Nanobody variants against a Cellulosilyticum single-stranded DNA-binding protein

Target, single-stranded DNA-binding protein from Cellulosilyticum: MNQVNLMGNVTRDLELKESATHHKYVQFVLAVNPIGSKDRSADFINMVAFGTQAERLSSYVQKGTKLAVSGHLASESYVNKDGAQRTSTNVVIETFELVGKNKSKVKEEAVEA

Starting nanobody (VHH, numbered sequentially along the chain): QVQLVESGGGLVQPGGSLRLSCAASGIIFTISSPGWYRQAPGKQRELVARSYIGDGTEYADSVKGRFTISRDNDKSTVYLQMNSLKPEDTAVYYCNIEVFRFAGPGFEESWGQGTQVTVSS

A model of the two together, with the target as the first chain:
């Protein structure tokens, strides 16, 4: 079982990217606040989405947007330019919901989808 | 390091079927997009089928309804089921996989060496 559910705020505006074979994707960071802590430092979680979800994210999500995300973890080990071994862990987004004030745009998308 | 090994090609009569296999190692399938391409002599390589991450599958118009791309994650293998084969399907068939790299420039492309499919005419 590999399943993650997170709620947090998008840290910057998104850029929809496309591969040479027309794979659409978006990478961003979600800021997730610990519940109830007075020492409030966010956890910054690497996110990636592909295809239709990437398109929808780039269309409806901007810096500060609050998201509820469901997905799974994927990790990749690599050697960086300095020769050091690194691991990158991301949430691969499967579904998301907007949380908050953009209700009219969300309603229009849901009706037409 | 991604390695791709194709098999399953050969000679078949018109109307026949073949199943191509592409054994893939060194990939995480949930962030990979497998595809099949073909190239006939004197022609450009063309897309036959591709399975997109998180989205559906694209087929060339010439193979829709006859060919099916699929995968078996337990065997790390991608398939192309080819039914109702025609002489114009004669080509070298190539497995292609795009793998997403979290730290890299996005997608990284890998190709197999190809397997010959010949439909006798």
């Amino acid at each position: 079982m590999n399943q993650v559910n997170l709620m947090g705020n998008v840290t910057r505006d998104l850029e929809l990217k496309e591969s040479a074979t027309h794979h659409k994707y978006v990478q961003f960071v979600l800021a997730v606040n610990p519940i109830g802590s007075k020492d409030r430092s966010a956890d910054f979680i690497n996110m990636v989405a592909f295809g239709t979800q990437a398109e929808r994210l780039s269309s409806y999500v901007q810096k500060g947007t609050k998201l509820a995300v469901s997905g799974h973890l994927a990790s990749e080990s690599y050697v960086n330019k300095d020769g050091a071994q690194r691991t990158s862990t991301n949430v691969v987004i499967e579904t998301f919901e907007l949380v908050g004030k953009n209700k009219s745009k969300v309603k229009e998308e849901a009706v037409e989808a | 390091q991604v390695q791709l090994v194709e098999s399953g090609g050969g000679l078949v009569q018109p109307g026949g079927s073949l199943r191509l296999s592409c054994a893939a190692s060194g990939i995480i399938f949930t962030i990979s997009s497998p595809g099949w391409y073909r190239q006939a002599p004197g022609k450009q390589r063309e897309l036959v089928a591709r399975s997109y991450i998180g989205d559906g599958t694209e087929y060339a118009d010439s193979v829709k309804g006859r060919f099916t791309i699929s995968r078996d994650n337990d065997k790390s293998t991608v398939y192309l089921q080819m039914n109702s084969l025609k002489p114009e399907d004669t080509a070298v068939y190539y497995c292609n996989i795009e793998v997403f790299r979290f730290a890299g420039p996005g997608f990284e492309e890998s190709w197999g060496q190809g397997t010959q499919v010949t439909v006798s005419s």

All structures and binding effects described here, however plausible, were computed rather than measured.

With the starting nanobody as the baseline, variant 1 changed tyrosine 52 to asparagine in CDR2 and arginine 101 to asparagine in CDR3. Tyr52 had rested against target His23, and Arg101 had formed a salt bridge with target Glu76. The pair was expected to reduce affinity greatly. No reliable pose emerged, although losing an aromatic contact and a charge pair together could have weakened the interface.

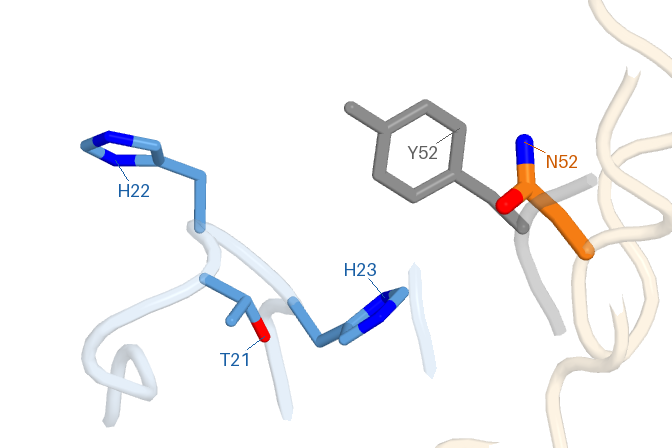
Tyrosine 52 to asparagine near target Thr21, His22 and His23, with the old side chain gray, the new one orange and target residues blue. Throughout, dashed lines are the polar contacts of just the one model drawn; the discussion ignores those that don't recur across predictions.

Variant 2 carried two CDR3 mutations, glutamate 98 to serine and phenylalanine 107 to tryptophan. Glu98 had hydrogen-bonded to target Ser19, Thr21 and His23, while Phe107 lay against target Ser19, His23, Tyr25 and Phe50. Predicted affinity was essentially unchanged, and the baseline stood. Trp107 covered the same patch. Ser98 made little contact, but binder Glu109 gained a hydrogen bond to target Thr21, possibly compensating.

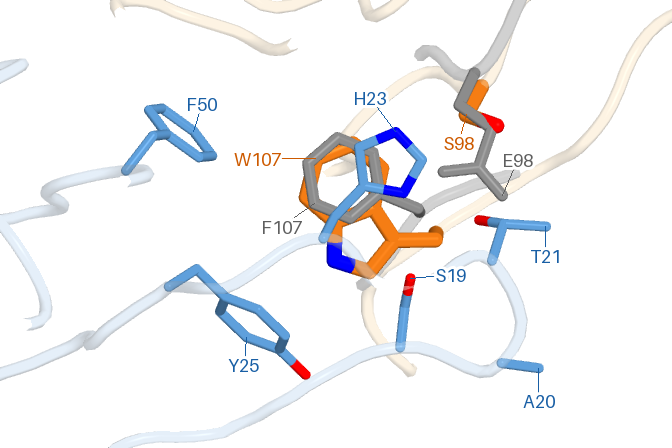
Phenylalanine 107 to tryptophan and glutamate 98 to serine, with target Ser19, Thr21, His23, Tyr25 and Phe50.

Variant 3 changed tyrosine 52 to arginine and phenylalanine 107 to leucine, replacing two rings that touched target His23. It matched the baseline in silico and was not adopted. Arg52 hydrogen-bonded to target Thr21, while Leu107 kept the phenylalanine's contacts except target Phe50. Binder Ser33 lost its hold on target His23, so gains and losses may have balanced.

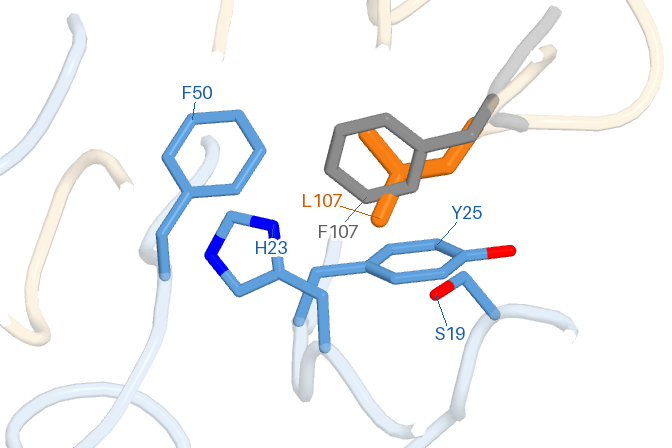
Phenylalanine 107 to leucine, with target Ser19, His23, Tyr25 and Phe50.

Variant 4 combined isoleucine 31 to lysine in CDR1 with glycine 106 to methionine in CDR3. Ile31 had packed against target Phe50, whereas Gly106 only grazed target Tyr25. The variant underperformed badly in silico and could not be placed reliably. A charge on a hydrophobic contact, or added bulk in the loop, may have been responsible.

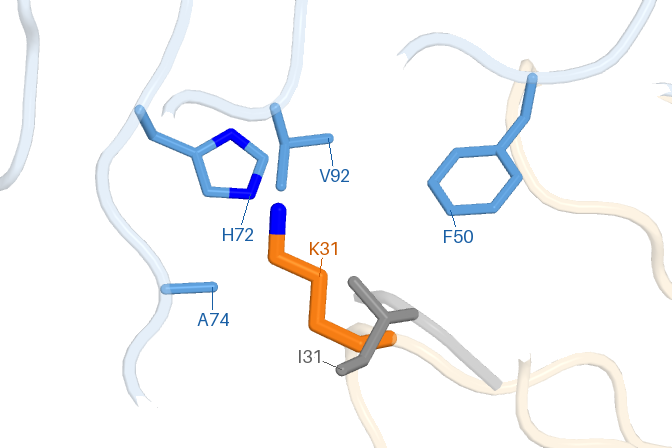
Isoleucine 31 to lysine, overlaid on the baseline pose, with target Phe50, His72, Ala74 and Val92.

Variant 5 changed isoleucine 28 to threonine and serine 33 to lysine, both in CDR1. Ile28 had brushed target Ser75, and Ser33 had hydrogen-bonded to target His23. A reduction in affinity was expected. The pose was uncertain, but lysine's long side chain would probably struggle to reproduce serine's close hydrogen bond.

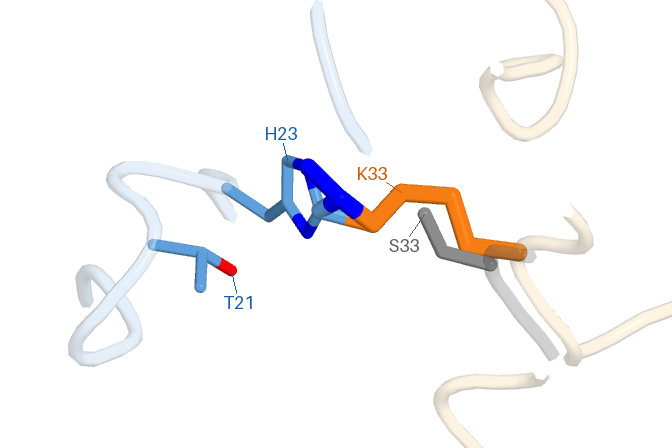
Serine 33 to lysine, with target Thr21 and His23.

Variant 6 introduced glycine 54 to leucine in CDR2 and proline 105 to glycine in CDR3. Gly54 had no consistent partner, and Pro105 lightly touched target Tyr25. These mutations were expected to enhance affinity, and both entered the baseline. Leu54 reached target Glu94, while Gly105 stayed peripheral. Elsewhere, binder Ile31 gained contact with target Ala74, and the backbone of binder Ala103 hydrogen-bonded to target Glu76. Added nonpolar surface, a more flexible CDR3, or both may have helped.

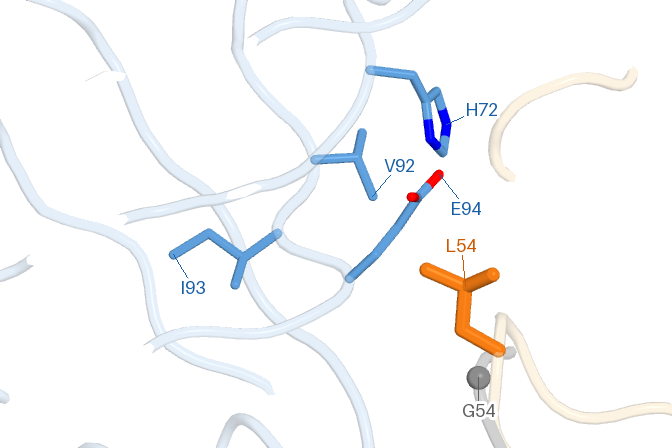
Glycine 54 to leucine, with target His72, Val92, Ile93 and Glu94.

Variant 7 changed glutamate 98 to alanine and alanine 103 to valine. Glu98 had hydrogen-bonded to target Ser19 and Thr21, while CDR3 residue Ala103 touched target Tyr78 and bonded through its backbone to target Glu76. The variant outperformed the baseline in silico and replaced it. Val103 kept both interactions, presumably offering the tyrosine ring more hydrophobic surface. Ala98 made little contact, and binder Glu109 took over at target Thr21, as in variant 2. Neither mutation could be credited alone.

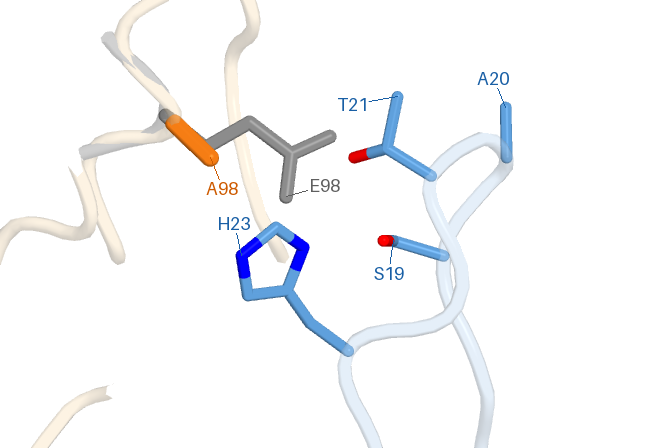
Glutamate 98 to alanine, with target Ser19, Ala20, Thr21 and His23.

Variant 8 paired serine 33 to arginine with leucine 54 to valine. Ser33 had bonded to target His23, and Leu54 in this baseline only skimmed target His72, Val92, Ile93 and Glu94. A large reduction in affinity was expected. Arg33 lay against target His23 and Phe50 without the hydrogen bond, and Val54 touched target Glu94. Binder Ile53 lost contact with target Phe50, and binder Asp55 lost a bond to target Thr52, suggesting that CDR2 had been disturbed.

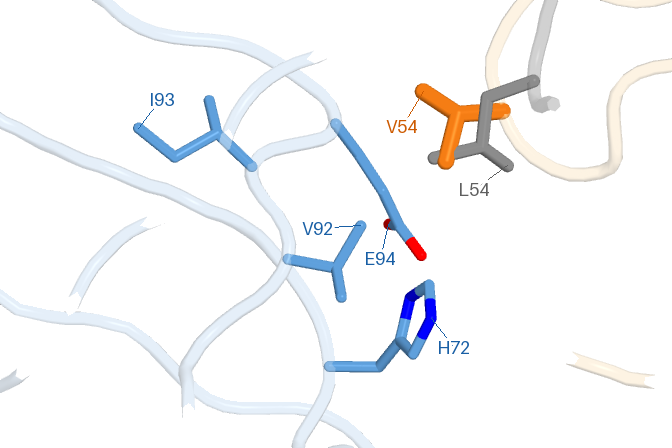
Leucine 54 to valine, with target His72, Val92, Ile93 and Glu94.

Variant 9 changed glycine 105 to valine and glutamate 109 to threonine in CDR3. Gly105 had grazed target Tyr25 and Gln27, and Glu109 had hydrogen-bonded to both the side chain and backbone of target Thr21. It underperformed in silico. Thr109 seemed too short to keep those bonds. Val105 added no packing and may have strained the loop, since binder Val103 lost its backbone bond to target Glu76.

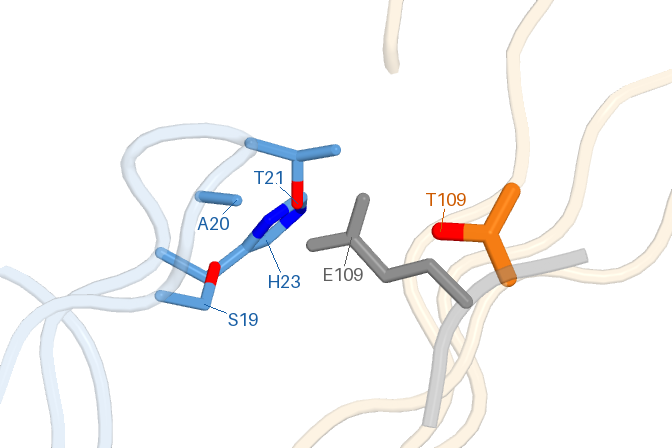
Glutamate 109 to threonine, with target Ser19, Ala20, Thr21 and His23.

In variant 10, the mutations were phenylalanine 107 to glutamine and glutamate 109 to histidine. The original residues had covered the target patch around Tyr25 and bonded to target Thr21, respectively. The variant was expected to reduce affinity sharply. No dependable pose was found, perhaps because a hydrophobic anchor and a nearby hydrogen-bonding carboxylate were removed together.

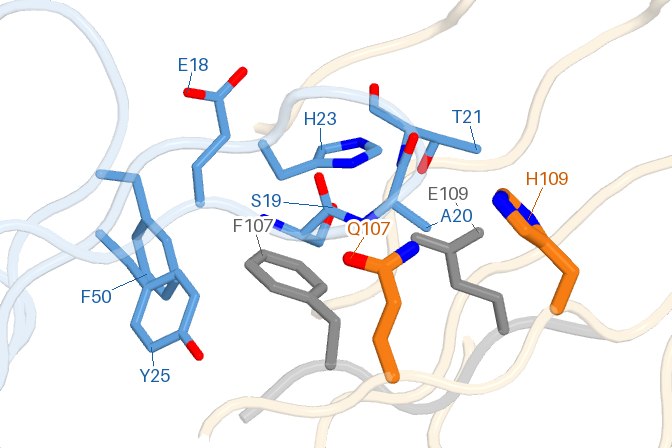
Phenylalanine 107 to glutamine and glutamate 109 to histidine, overlaid on the baseline pose, with target Ser19, Thr21, His23, Tyr25 and Phe50.

Variant 11 changed phenylalanine 29 to leucine in CDR1 and tyrosine 52 to glycine. Phe29 had no regular partner, while Tyr52 rested on target His23. It performed on a par with the baseline in silico, and the baseline was retained. Neither new residue made lasting contact, and binder Arg101 lost its salt bridge. Binder Tyr37, Arg50 and Trp111 gained contacts with target Thr21, possibly compensating. Tyr52 thus appeared dispensable, casting suspicion on the Arg101 mutation in variant 1, although losing the salt bridge was evidently tolerable here.

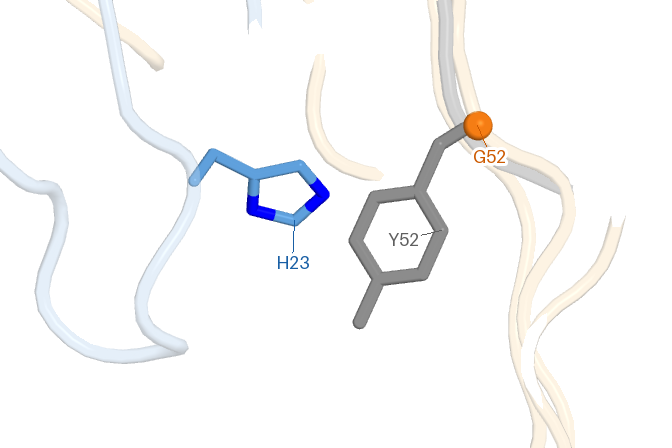
Tyrosine 52 to glycine, with target His23.

Variant 12 combined leucine 54 to valine with phenylalanine 107 to isoleucine. Leu54 had sat loosely near target Glu94, and Phe107 against target Ser19, His23, Tyr25 and Phe50. In silico, it underperformed by a wide margin. Val54 remained marginal, Ile107 lost target His23 and Phe50, and binder Val103 lost its backbone bond. Since leucine had been tolerated at 107, isoleucine's branching near the backbone may have fitted poorly. However, Val54 had also accompanied the large loss in variant 8, and its contacts did not explain such an effect.

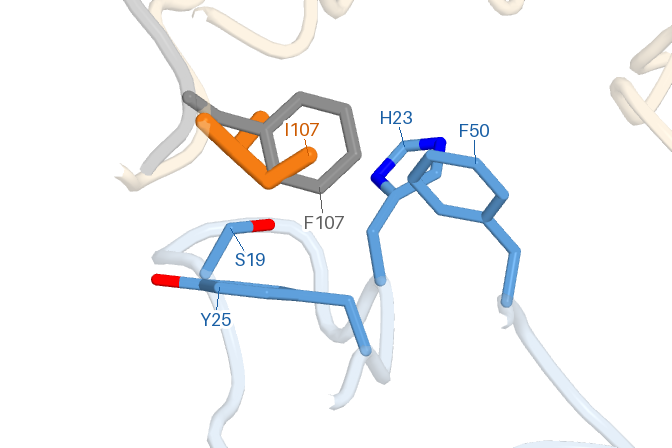
Phenylalanine 107 to isoleucine, with target Ser19, His23, Tyr25 and Phe50.

Variant 13 changed tyrosine 52 to leucine and glycine 105 to serine. The former had contacted target His23, and the latter had brushed target Tyr25 and Gln27. The mutations were expected to reduce affinity. Leu52 found no stable partner, and Ser105 only grazed target Tyr25. Because removing the side chain at 52 had been tolerated, the likelier cause was a loop conformation that favored glycine at 105.

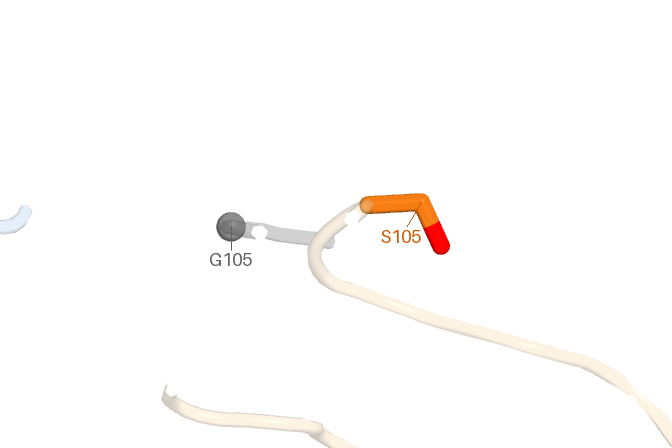
Glycine 105 to serine, with the baseline binder overlaid on the variant's pose and no target residue near enough to draw.

Variant 14 introduced phenylalanine 102 to asparagine and phenylalanine 107 to glutamine. In CDR3, Phe102 had packed against target Ala74, Ser75, Glu76, Ser88 and Asn90, with backbone bonds to target Gln27 and Glu76, while Phe107 covered the patch around target Tyr25. Affinity was expected to fall steeply. The pose was unresolved, plausibly because small polar amides could not replace two broad hydrophobic contacts.

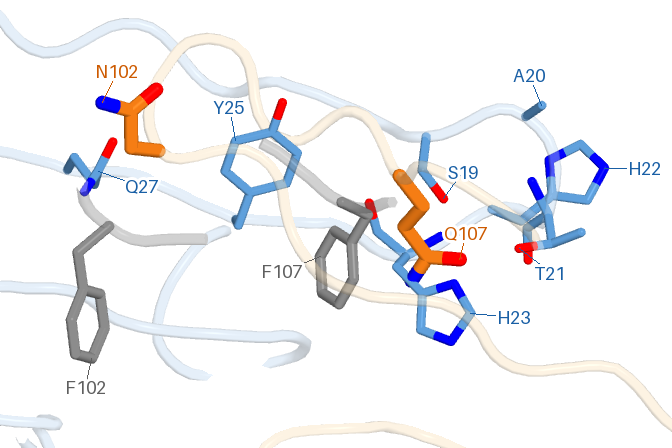
Phenylalanine 102 to asparagine and phenylalanine 107 to glutamine, overlaid on the baseline pose, with target Ser19, His23, Tyr25 and Gln27.

Variant 15 changed aspartate 55 to serine and phenylalanine 102 to leucine. In CDR2, Asp55 had touched target Gly51 and hydrogen-bonded to the backbone and side chain of helical target Thr52, while Phe102 lay on the strands around target Ala74 and Asn90. The variant underperformed in silico. Leu102 preserved all of the phenylalanine's partners, whereas Ser55 disengaged. The missing aspartate bonds were the more evident explanation, although leucine's smaller surface could have contributed.

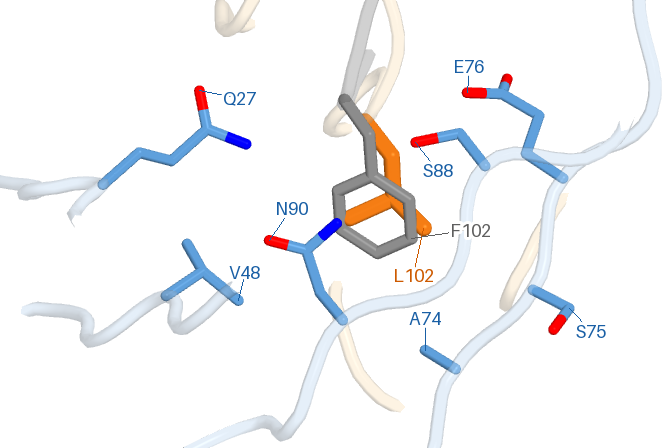
Phenylalanine 102 to leucine, with target Gln27, Val48, Ala74, Ser75, Glu76, Ser88 and Asn90.

Variant 16 paired serine 33 to threonine with aspartate 55 to glutamine, at positions that had bonded to target His23 and Thr52, respectively. This combination was expected to reduce affinity. Thr33 kept its hydrogen bond, though binder Tyr52 lost contact with target His23. Gln55 reached the side chain of target Thr52 but not its backbone, suggesting that a short carboxylate suited this site better than a longer, neutral amide.

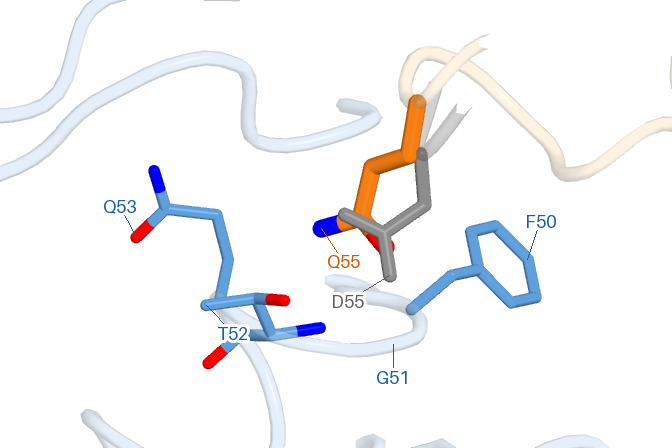
Aspartate 55 to glutamine, with target Phe50, Gly51, Thr52 and Gln53.

Variant 17 changed alanine 98 to threonine and valine 103 to arginine. Ala98 had scarcely touched target His23, while Val103 had contacted target Tyr78 and bonded to target Glu76. It underperformed severely in silico. Arg103 still met the tyrosine but lost the backbone bond and formed no salt bridge with the glutamate. Thr98 pressed against target His23, and binder Glu109 lost a bond to target Thr21. Either larger side chain may have unsettled CDR3.

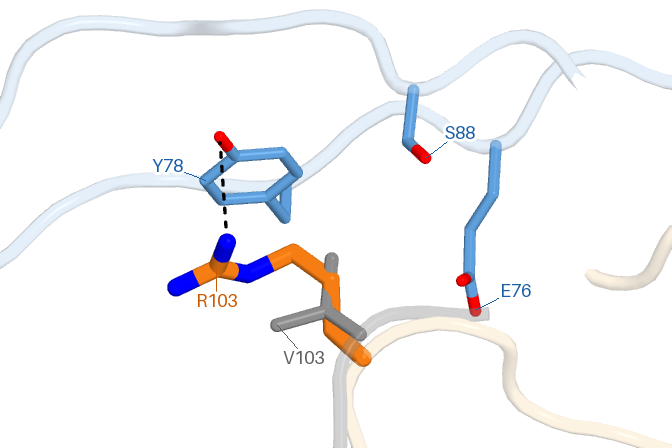
Valine 103 to arginine, with target Glu76, Tyr78 and Ser88.

Variant 18 introduced serine 33 to tyrosine and isoleucine 53 to tyrosine. Ser33 had bonded to target His23, and CDR2 residue Ile53 had packed against target Phe50. Reduced affinity was expected. Tyr33 touched both of those rings without a hydrogen bond, while Tyr53 traded its packing for a bond to target His72. Binder Asp55 lost its bonds to target Thr52, so the added bulk may have displaced CDR2.

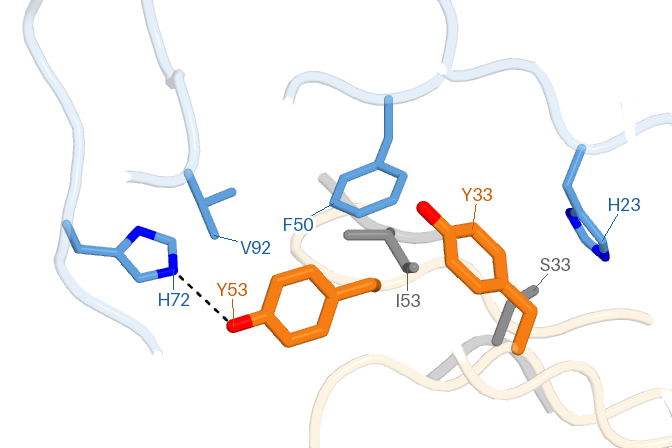
Serine 33 to tyrosine and isoleucine 53 to tyrosine, with target His23, Phe50, His72 and Val92.

Variant 19 changed aspartate 55 to threonine and glutamate 109 to threonine, replacing carboxylates that had bonded to target Thr52 and Thr21, respectively. The pair was expected to reduce affinity considerably. Thr55 made no sustained contact, and Thr109 only brushed target Thr21. Losing two separate polar anchors probably accounted for the size of the effect.

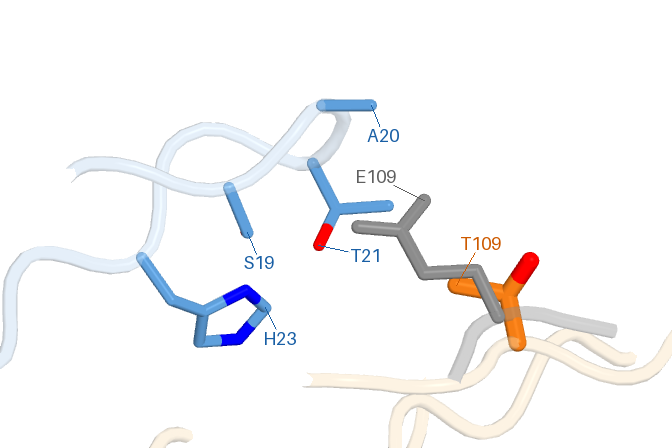
Glutamate 109 to threonine, with target Ser19, Ala20, Thr21 and His23.

The best design overall was variant 7, carrying glycine 54 to leucine, glutamate 98 to alanine, alanine 103 to valine and proline 105 to glycine. It far outperformed the starting nanobody in silico, although confidence in its predicted interface was only moderate.

Final sequence: QVQLVESGGGLVQPGGSLRLSCAASGIIFTISSPGWYRQAPGKQRELVARSYILDGTEYADSVKGRFTISRDNDKSTVYLQMNSLKPEDTAVYYCNIAVFRFVGGGFEESWGQGTQVTVSS

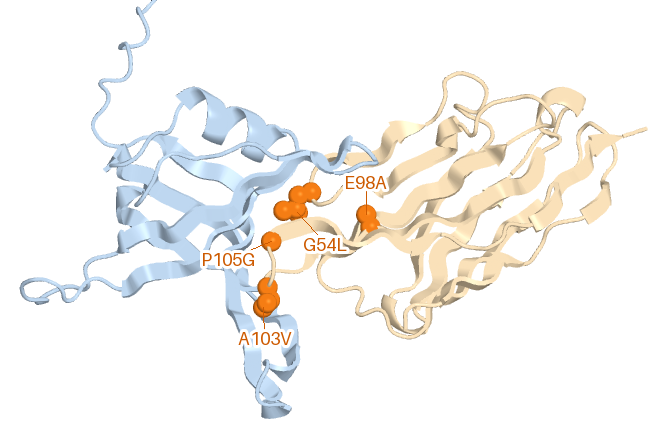
The final complex, with the target pale blue, the binder pale orange and side chains that differ from the start as orange spheres.

The predictions favored a binder that laid hydrophobic side chains across the target's strands. Binder Phe100, which was never varied, covered target Tyr25, Gln27, Val48 and Phe50, and binder Ile31 and Ile53 also met target Phe50. Binder Phe102 and Val103 packed near target Ala74 and Tyr78, respectively, with backbone bonds to target Glu76, the salt-bridge partner of binder Arg101. Binder position 107 suited phenylalanine, with tryptophan or leucine apparently tolerated.

Around this core, the predictions favored binder Asp55 against target Thr52, binder Glu109 against target Thr21, and the small hydroxyl side chain of binder Ser33 against target His23. They also favored a small residue at binder position 98, glycine at 105 and leucine at 54, while 52 was comparatively permissive. Because mutations came in pairs, these preferences remained inferences. The changes to avoid, by the same predictions, were bulk at binder position 33, valine at 54, isoleucine at 107, loss of the carboxylate at 55 or 109, and polar or charged replacements at 31, 102, 103 or 107.